# Designing a minibinder against a Capitella teleta CARD domain-containing protein

The target is a CARD domain-containing protein from Capitella teleta.

Target sequence: MTFGCLGASQSLRLRILQSRGNMPLLSEQRKQILNVKRVELVESIQLHGLWSLLRSRKILTRPDEDRIKLNRTPFEQVCELLDHLEKRTDRDYDAFCECLKEDNQGYLVTDILLHGA

Starting binder sequence: MSENEKEQLVFRLGVLMIKKARAGAPMEEGIRAVEEFIEEKGFTAEMLERRIRRYRAFRAFFGDRLGAMAPYLDRLNERVKELARELEEAEQ

Computed backbone of the complex, before any changes:
Amino acid sequence: MTFGCLGASQSLRLRILQSRGNMPLLSEQRKQILNVKRVELVESIQLHGLWSLLRSRKILTRPDEDRIKLNRTPFEQVCELLDHLEKRTDRDYDAFCECLKEDNQGYLVTDILLHGA
Amino acid sequence: MSENEKEQLVFRLGVLMIKKARAGAPMEEGIRAVEEFIEEKGFTAEMLERRIRRYRAFRAFFGDRLGAMAPYLDRLNERVKELARELEEAEQ
């Protein structure tokens, strides 16, 4: 979608949805993915290069990152990250997938996080 | 091969192992897939040692929660150990 394709009525619709507090929470399908594929995700997500990307996309705040990093093992840290994502929105899930692609972990998106691809 | 590439391949081998275990693939198919990936990507003994150490930590972390995947994954990891020993001997 180009910037010039948005009409006034579509912009108003977005403002109304935000004013009602109806920003979509994570879908049940995506919650299911995070739970059913937890073993794969906990084993395979590499956190090293992801922290700054997750911050840049506002998926994590600095306090969020510090709290997660207090866990002793990378496995525990990924578990906490997945728990965090489960409480977020579909938009944040999409942004998470983009972070993985930017960090050369895009195979996790195609193989696991899209599920119905 | 850069350190980033090595690390990525070590993690991808783990994903392959879990994928075969979750699918319930015949054990021989899982072993062949692991062997082919290791050879195709040019794993060194050191990279396999990383995989083995990570598997030990992973196995301890999940424990009984792995369910039926545990014996399958243990068997694949034993094959990784065998290959690591063979490569280490060849590299010395």

All structures and outcomes here come from computational prediction, judged at the binding interface, rather than from measurement.

## Round 1: F58L

Phe58, in the binder's third helix, rests against target residues Val39, Glu43 and Phe75. With leucine in its place, the design is predicted to bind better and becomes the running best.

Leu58 keeps the same partners. Binder Phe62 now also reaches target Arg38, while binder Arg54 stops packing against target Glu43. Leucine may let its neighbours settle more favourably, though the contacts give no clear explanation.

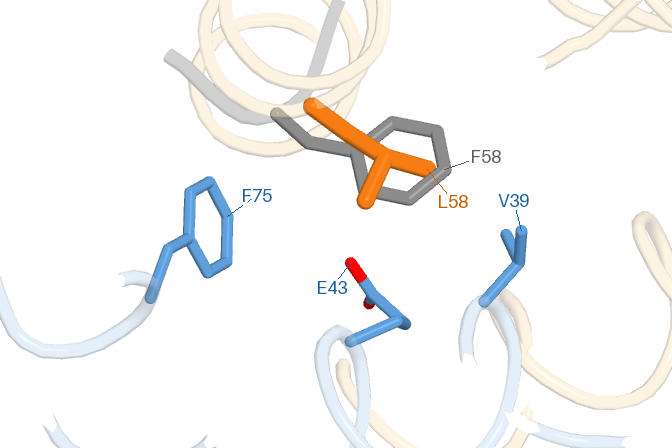
F58L beside target Val39, Glu43 and Phe75, with the old side chain in gray, the new one in orange and target residues in blue. In every panel, a dashed line is a polar contact in that particular model; some don't hold up in repeat predictions, and the text doesn't count them.

## Round 2: R51K/F61E

Both swaps fall in the third helix, where Arg51 forms a salt bridge with target Glu43 and Phe61 lies against target Phe75, Glu76 and Cys79. The modelled interface deteriorates sharply, and the pair is dropped.

The binder can no longer be placed reliably on the target. Lysine preserves the charge at 51, so the likelier culprit is the glutamate, which brings an acid to a largely nonpolar patch beside target Glu76. This round cannot separate the two.

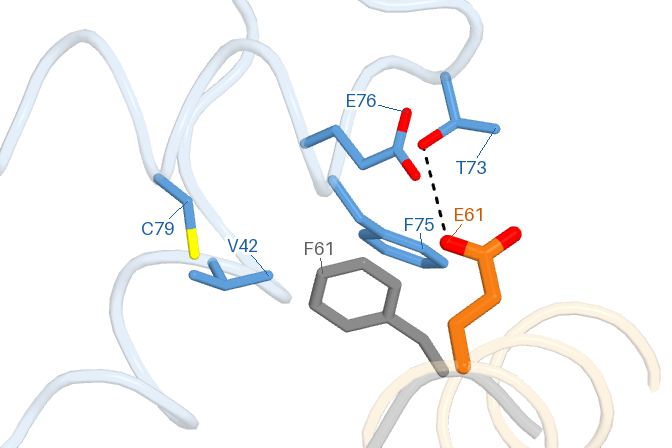
F61E with target Val42, Phe75, Glu76 and Cys79.

## Round 3: F61W

Tryptophan replaces the phenyl ring that binder Phe61 lays on target Phe75, Glu76 and Cys79. This design comes out behind in the prediction, so Phe61 stays.

Trp61 touches the same residues. The larger double ring may fit the patch less neatly, adding bulk without finding a new partner.

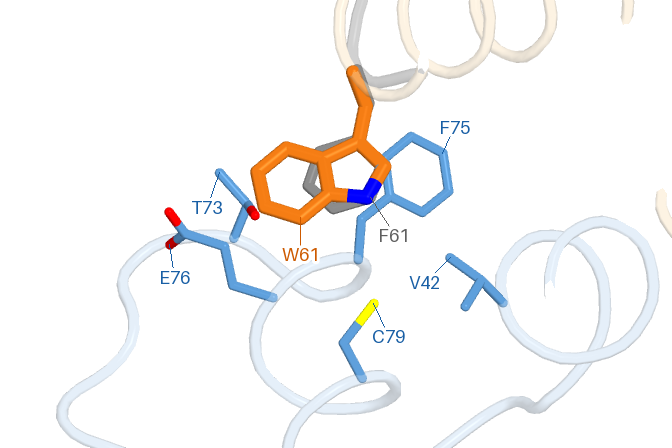
F61W alongside target Phe75, Glu76 and Cys79.

## Round 4: F61K

The same Phe61, with its contacts to target Phe75, Glu76 and Cys79, becomes lysine. The swap is predicted to diminish binding greatly and is discarded.

Again no dependable binding arrangement emerges. Although lysine could in principle pair with target Glu76, both charges tried here accompany a large loss, suggesting that the patch needs to be covered by a nonpolar surface.

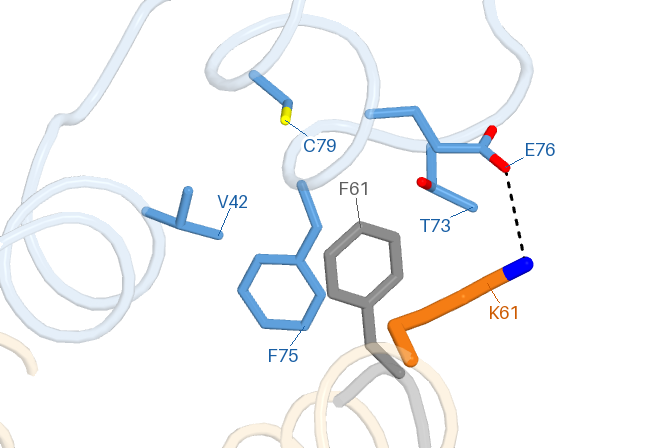
F61K near target Phe75, Glu76 and Cys79.

## Round 5: F11Y/R54A

Phe11, in the first helix, packs against target Ser44 and Gln46. Arg54, in the third, makes a salt bridge with target Glu43, hydrogen-bonds to its backbone and touches target Phe75. The double swap is inferior by the score, and neither change is kept.

Tyr11 retains the old contacts and adds target Glu43, but Ala54 only grazes that glutamate. Losing the arginine's charge and hydrogen bond is the probable cost, although the tyrosine may contribute.

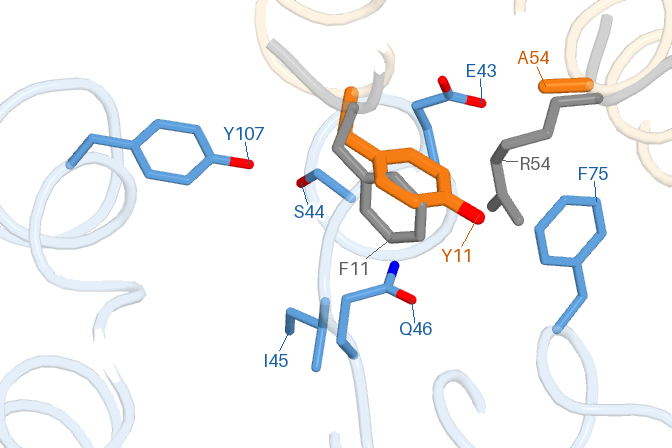
F11Y/R54A with target Glu43, Ser44, Gln46 and Phe75.

## Round 6: M69K

Met69, in the binder's fourth helix, leans on target Val39. With lysine there, the design is predicted to bind worse, and the running best stands.

Lys69 has no lasting contact with the target, and binder Arg54 regaining its packing on target Glu43 does not compensate. A charged tip probably prefers water to the valine that methionine helps to bury.

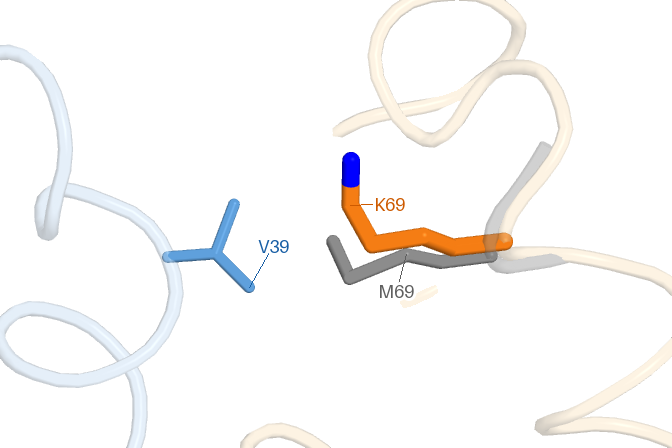
M69K next to target Val39.

## Round 7: F11P/M27E

Phe11 touches target Ser44 and Gln46, whereas Met27, in the second helix, makes no consistent contact. The combination comes out ahead in the prediction, and both swaps join F58L in the running best.

Pro11 touches only target Ser44, Glu27 remains off the interface, and binder Gln8 loses its packing on target Tyr107. These contacts do not explain the gain. Proline may alter the start of the helix, or glutamate may suit the binder's surface, but neither can be credited alone.

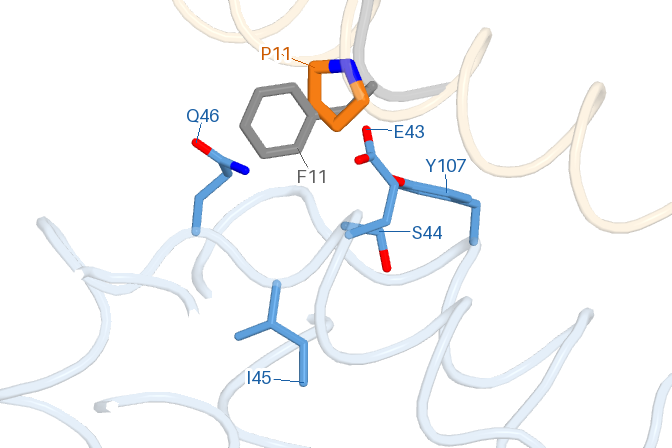
F11P beside target Ser44, Gln46 and Tyr107.

## Round 8: L66Q

Leu66 sits in the loop after the third helix and packs against target Val39. Glutamine in its place is far inferior by the score, so the leucine remains.

Gln66 makes no stable contact. Binder Arg54 also loses its salt bridge to target Glu43, while binder Arg22 gains packing on target Glu40. A polar amide probably cannot supply the greasy cover that Val39 needs, and the disturbance appears to spread.

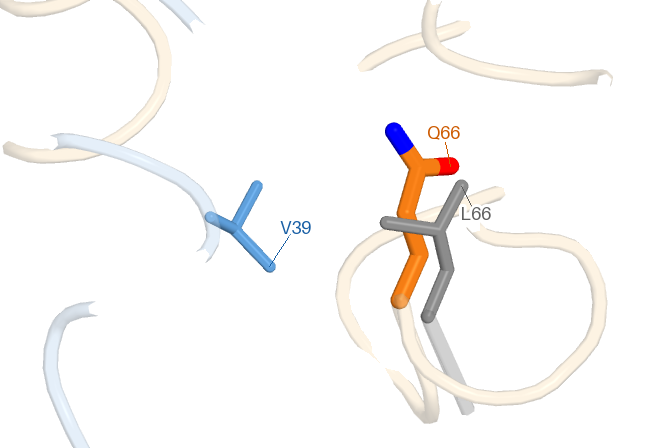
L66Q and target Val39.

## Round 9: G14N

Gly14, in the first helix, only brushes target Glu43. Giving it an asparagine side chain is predicted to diminish binding, and the swap is left behind.

Asn14 packs against Glu43 and hydrogen-bonds to it, and binder Gln8 returns to target Tyr107. More contacts need not mean a better interface: the side chain may crowd a glutamate already engaged by binder Arg51 and Arg54.

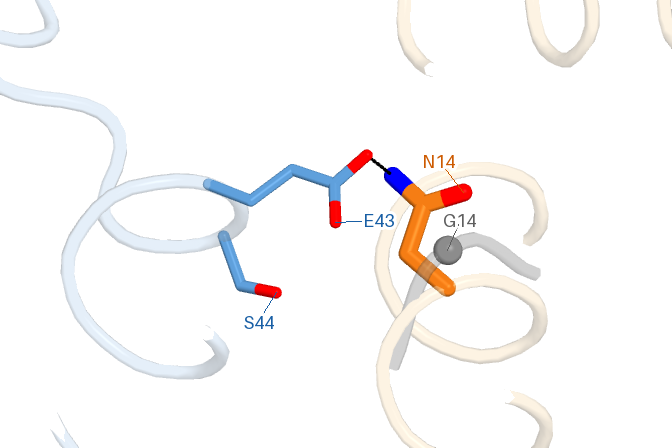
G14N by target Glu43 and Ser44.

## Round 10: G14M/F62G

Gly14 has just its faint contact with target Glu43, while Phe62, in the third helix, covers target Arg38, Val39 and Val42. The design falls far behind in the prediction, leaving the running best unchanged.

Met14 packs on target Glu43, but binder Ile18 no longer does, and Gly62 has no steady partner. Removing the ring probably uncovers the valines and loosens the helix. Crowding at 14 could add to the loss.

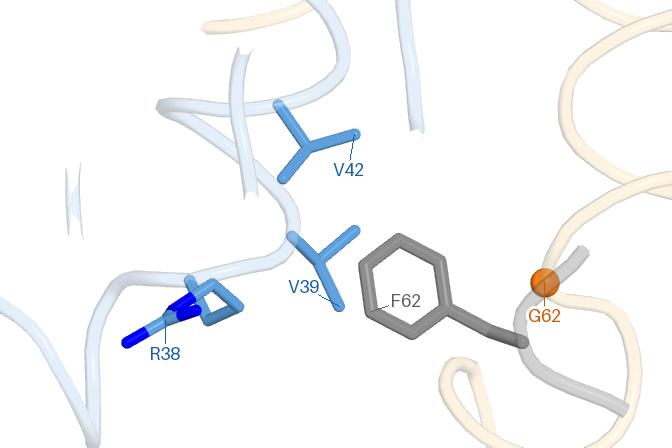
F62G with target Arg38, Val39 and Val42.

## Round 11: L66M

Loop residue Leu66, in contact with target Val39, becomes methionine. The result is about level by the score, and Leu66 is retained.

Met66 only skims the valine, but binder Leu58 picks up that contact, and binder Arg22 and Arg54 gain packing on target Glu40 and Glu43 respectively. Set against the glutamine result, this suggests that nonpolar character matters more here than exact shape.

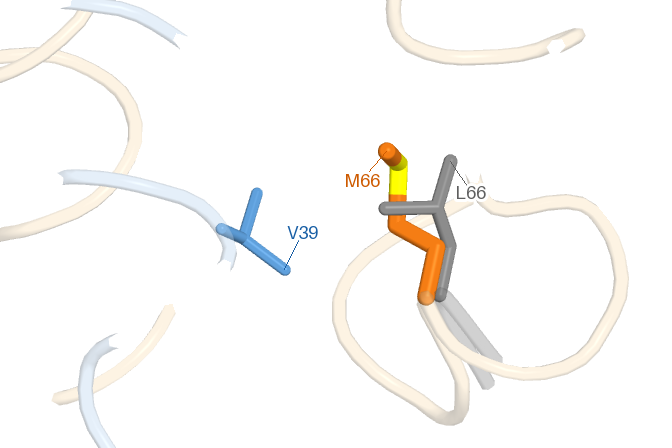
L66M near target Val39.

## Round 12: P11R

Pro11, whose contact is with target Ser44, becomes arginine. The swap is predicted to boost binding and enters the running best alongside M27E and F58L.

Arg11 hydrogen-bonds to the backbone of target Ser44 and Ile45 and packs against Ser44 and Gln46. Elsewhere, binder Gln8 regains target Tyr107, and binder Arg22 packs on target Val36 and Lys37 while shedding its like-charge encounter with that lysine. Arginine's reach and hydrogen-bond donors probably suit the exposed backbone where the target's helix runs into a loop.

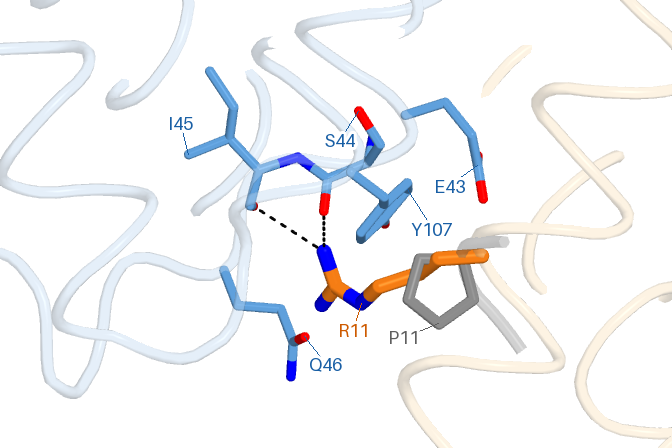
P11R with target Ser44, Ile45, Gln46 and Tyr107.

## Round 13: L58I

Leu58, now resting on target Glu43 and Phe75, is exchanged for its isomer isoleucine. Predicted binding is essentially unchanged, so the running best keeps leucine.

Ile58 has the same partners, and binder Arg54 adds packing on target Glu43. The site seems indifferent to where the side chain branches.

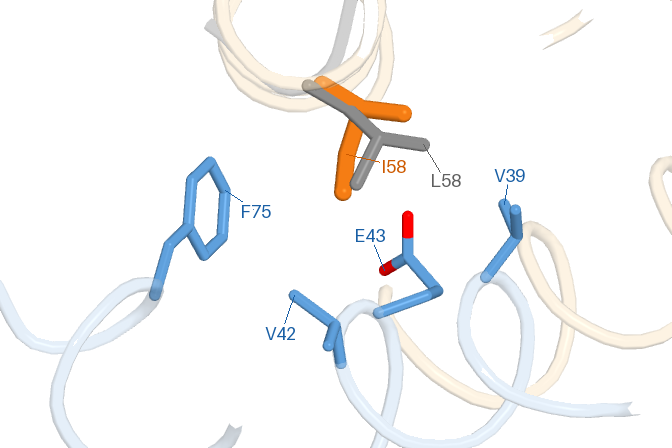
L58I beside target Val39, Glu43 and Phe75.

## Round 14: I18F/L58F

Ile18, in the first helix, lies across target Val39, Glu40 and Glu43, and Leu58 meets target Glu43 and Phe75. With phenylalanine at both positions the modelled interface deteriorates, and neither swap is adopted.

Phe18 keeps its predecessor's contacts and Phe58 adds target Val39, but binder Phe62 loses target Arg38. Undoing the round 1 swap could account for the decline, so the effect of Phe18 itself is uncertain.

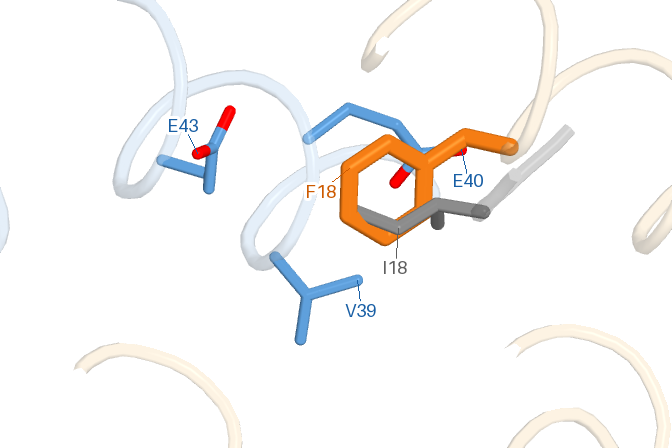
I18F against target Val39, Glu40 and Glu43.

## Round 15: K19H

Lys19, in the first helix, has only marginal contact with target Glu40 and Asp111. Histidine there comes out even in the prediction and is not carried forward.

His19 makes no regular contact with the target. Despite the acids nearby, the lysine's charge apparently contributes little from the rim of the interface.

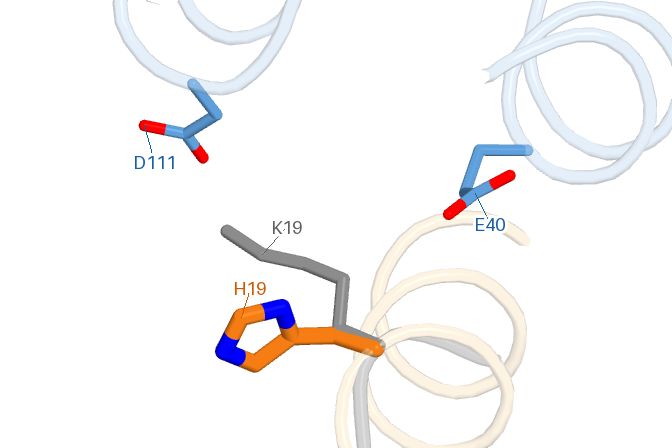
K19H with target Glu40 and Asp111.

## Round 16: E7R

Glu7, early in the first helix, packs against target Gln46. Reversing its charge leaves the modelled interface about as good as before, and Glu7 stays.

Arg7 hardly reaches Gln46. Binder Arg11 loses its hydrogen bond to target Ser44, and binder Arg22 again sits near the like charge of target Lys37. This edge position seems to have little preference for either charge.

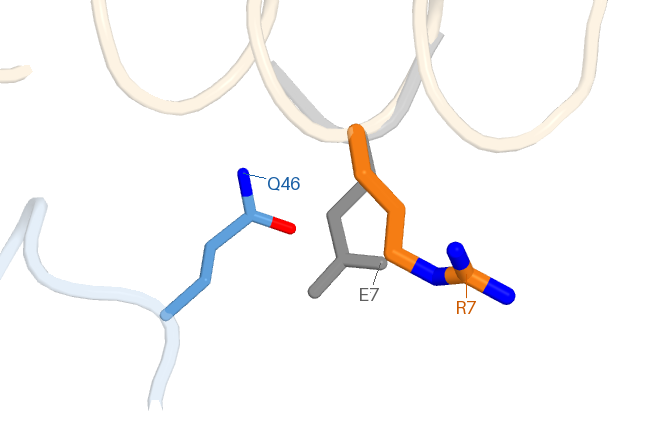
E7R next to target Gln46.

## Round 17: F62K

Lysine replaces binder Phe62, the ring spanning target Arg38, Val39 and Val42. The design is predicted to bind worse, so the ring is kept.

Lys62 manages only a glancing contact with target Cys79, and binder Leu58 loses target Glu43. As with glycine, the valines lose their cover, which likely explains the drop. A positive charge may also be unwelcome near target Arg38.

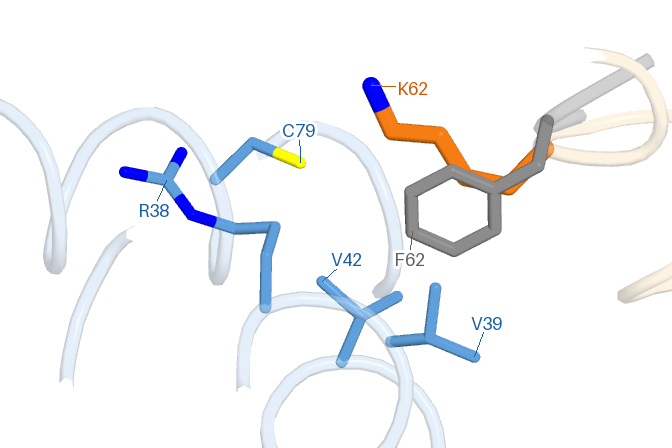
F62K among target Arg38, Val39, Val42 and Cys79.

## Round 18: Q8M/F61Y

Gln8, in the first helix, hydrogen-bonds to the backbone of target Asn104 and packs on target Tyr107. Phe61 covers target Phe75, Glu76 and Cys79. The pair ties with the running best by the score and is not taken up.

Met8 gives up the hydrogen bond but stays on Tyr107, and Tyr61 keeps the phenylalanine's partners. Unless the swaps offset each other, that bond is dispensable and position 61 accepts a hydroxyl on a ring of the same size.

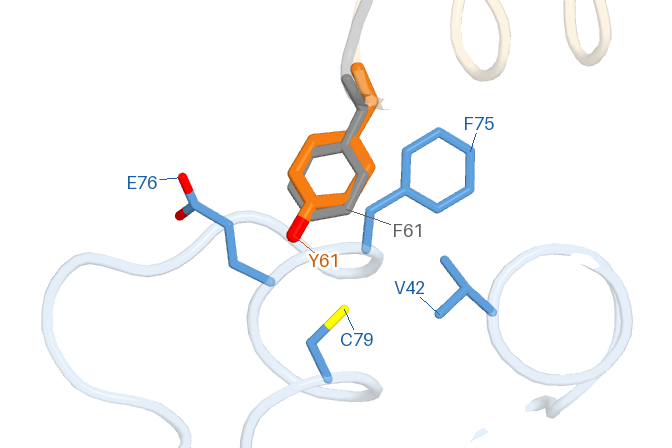
F61Y with target Phe75, Glu76 and Cys79.

## Round 19: L58W

Leu58, against target Glu43 and Phe75, becomes the much larger tryptophan. The design is predicted to bind about equally well, and leucine stays.

Trp58 keeps those contacts, packs on target Val39 and hydrogen-bonds to its backbone, while binder Phe62 loses target Arg38. The gains may balance that loss. Since tryptophan fits, size alone cannot explain leucine's advantage over phenylalanine.

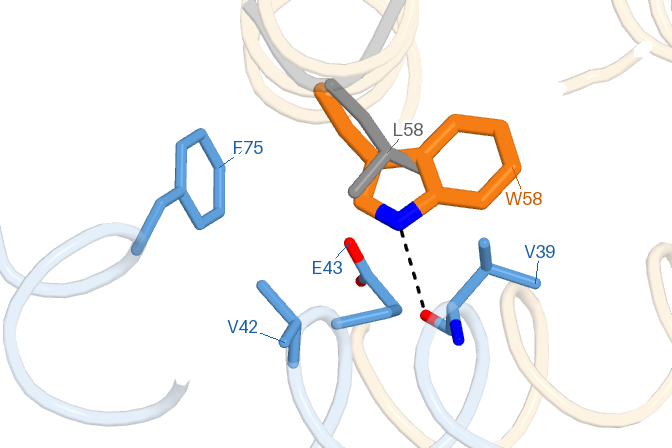
L58W beside target Val39, Val42, Glu43 and Phe75.

## The final design

The overall best is the round 12 design, which differs from the start by F11R/M27E/F58L. It is far superior to the starting binder by the score, and its interface is predicted with confidence.

Final binder sequence: MSENEKEQLVRRLGVLMIKKARAGAPEEEGIRAVEEFIEEKGFTAEMLERRIRRYRALRAFFGDRLGAMAPYLDRLNERVKELARELEEAEQ

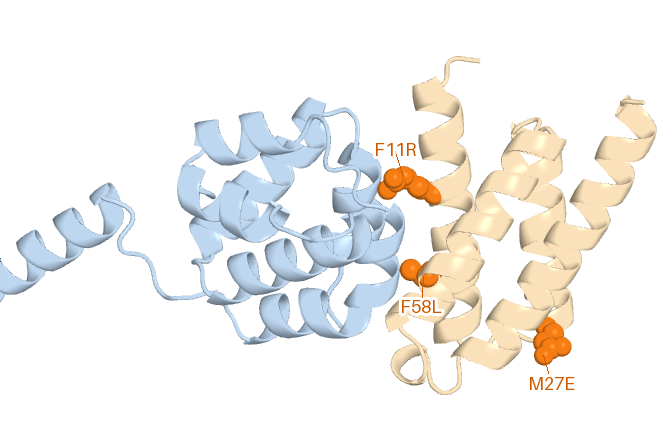
The final complex, with the target in pale blue, the binder in pale orange and the side chains that differ from the start as orange spheres.

## What this target wants from a binder

The predictions favor nonpolar cover over target Val39, Val42, Phe75 and Cys79. Binder position 61 does best with phenylalanine, or probably tyrosine, and position 62 with phenylalanine. Leucine or methionine serves at 66, methionine at 69, and leucine, isoleucine or tryptophan at 58. Binder Ile18 adds further packing on Val39.

Around this core, the modelled interface relies on arginines. Binder Arg11 bonds to the backbone of target Ser44 and Ile45, and is the only arginine whose benefit a single swap shows. Binder Arg51 and Arg54 pair with target Glu43, and binder Arg22 with target Glu40. Rim positions 7 and 19, and probably 8, are more forgiving.

The predictions argue against charge at 61, 62 or 69, glutamine at 66 and tryptophan at 61. They also favor leaving glycine at 14 and, on the evidence of paired swaps, keeping the side chains at 54 and 62 rather than trimming them away.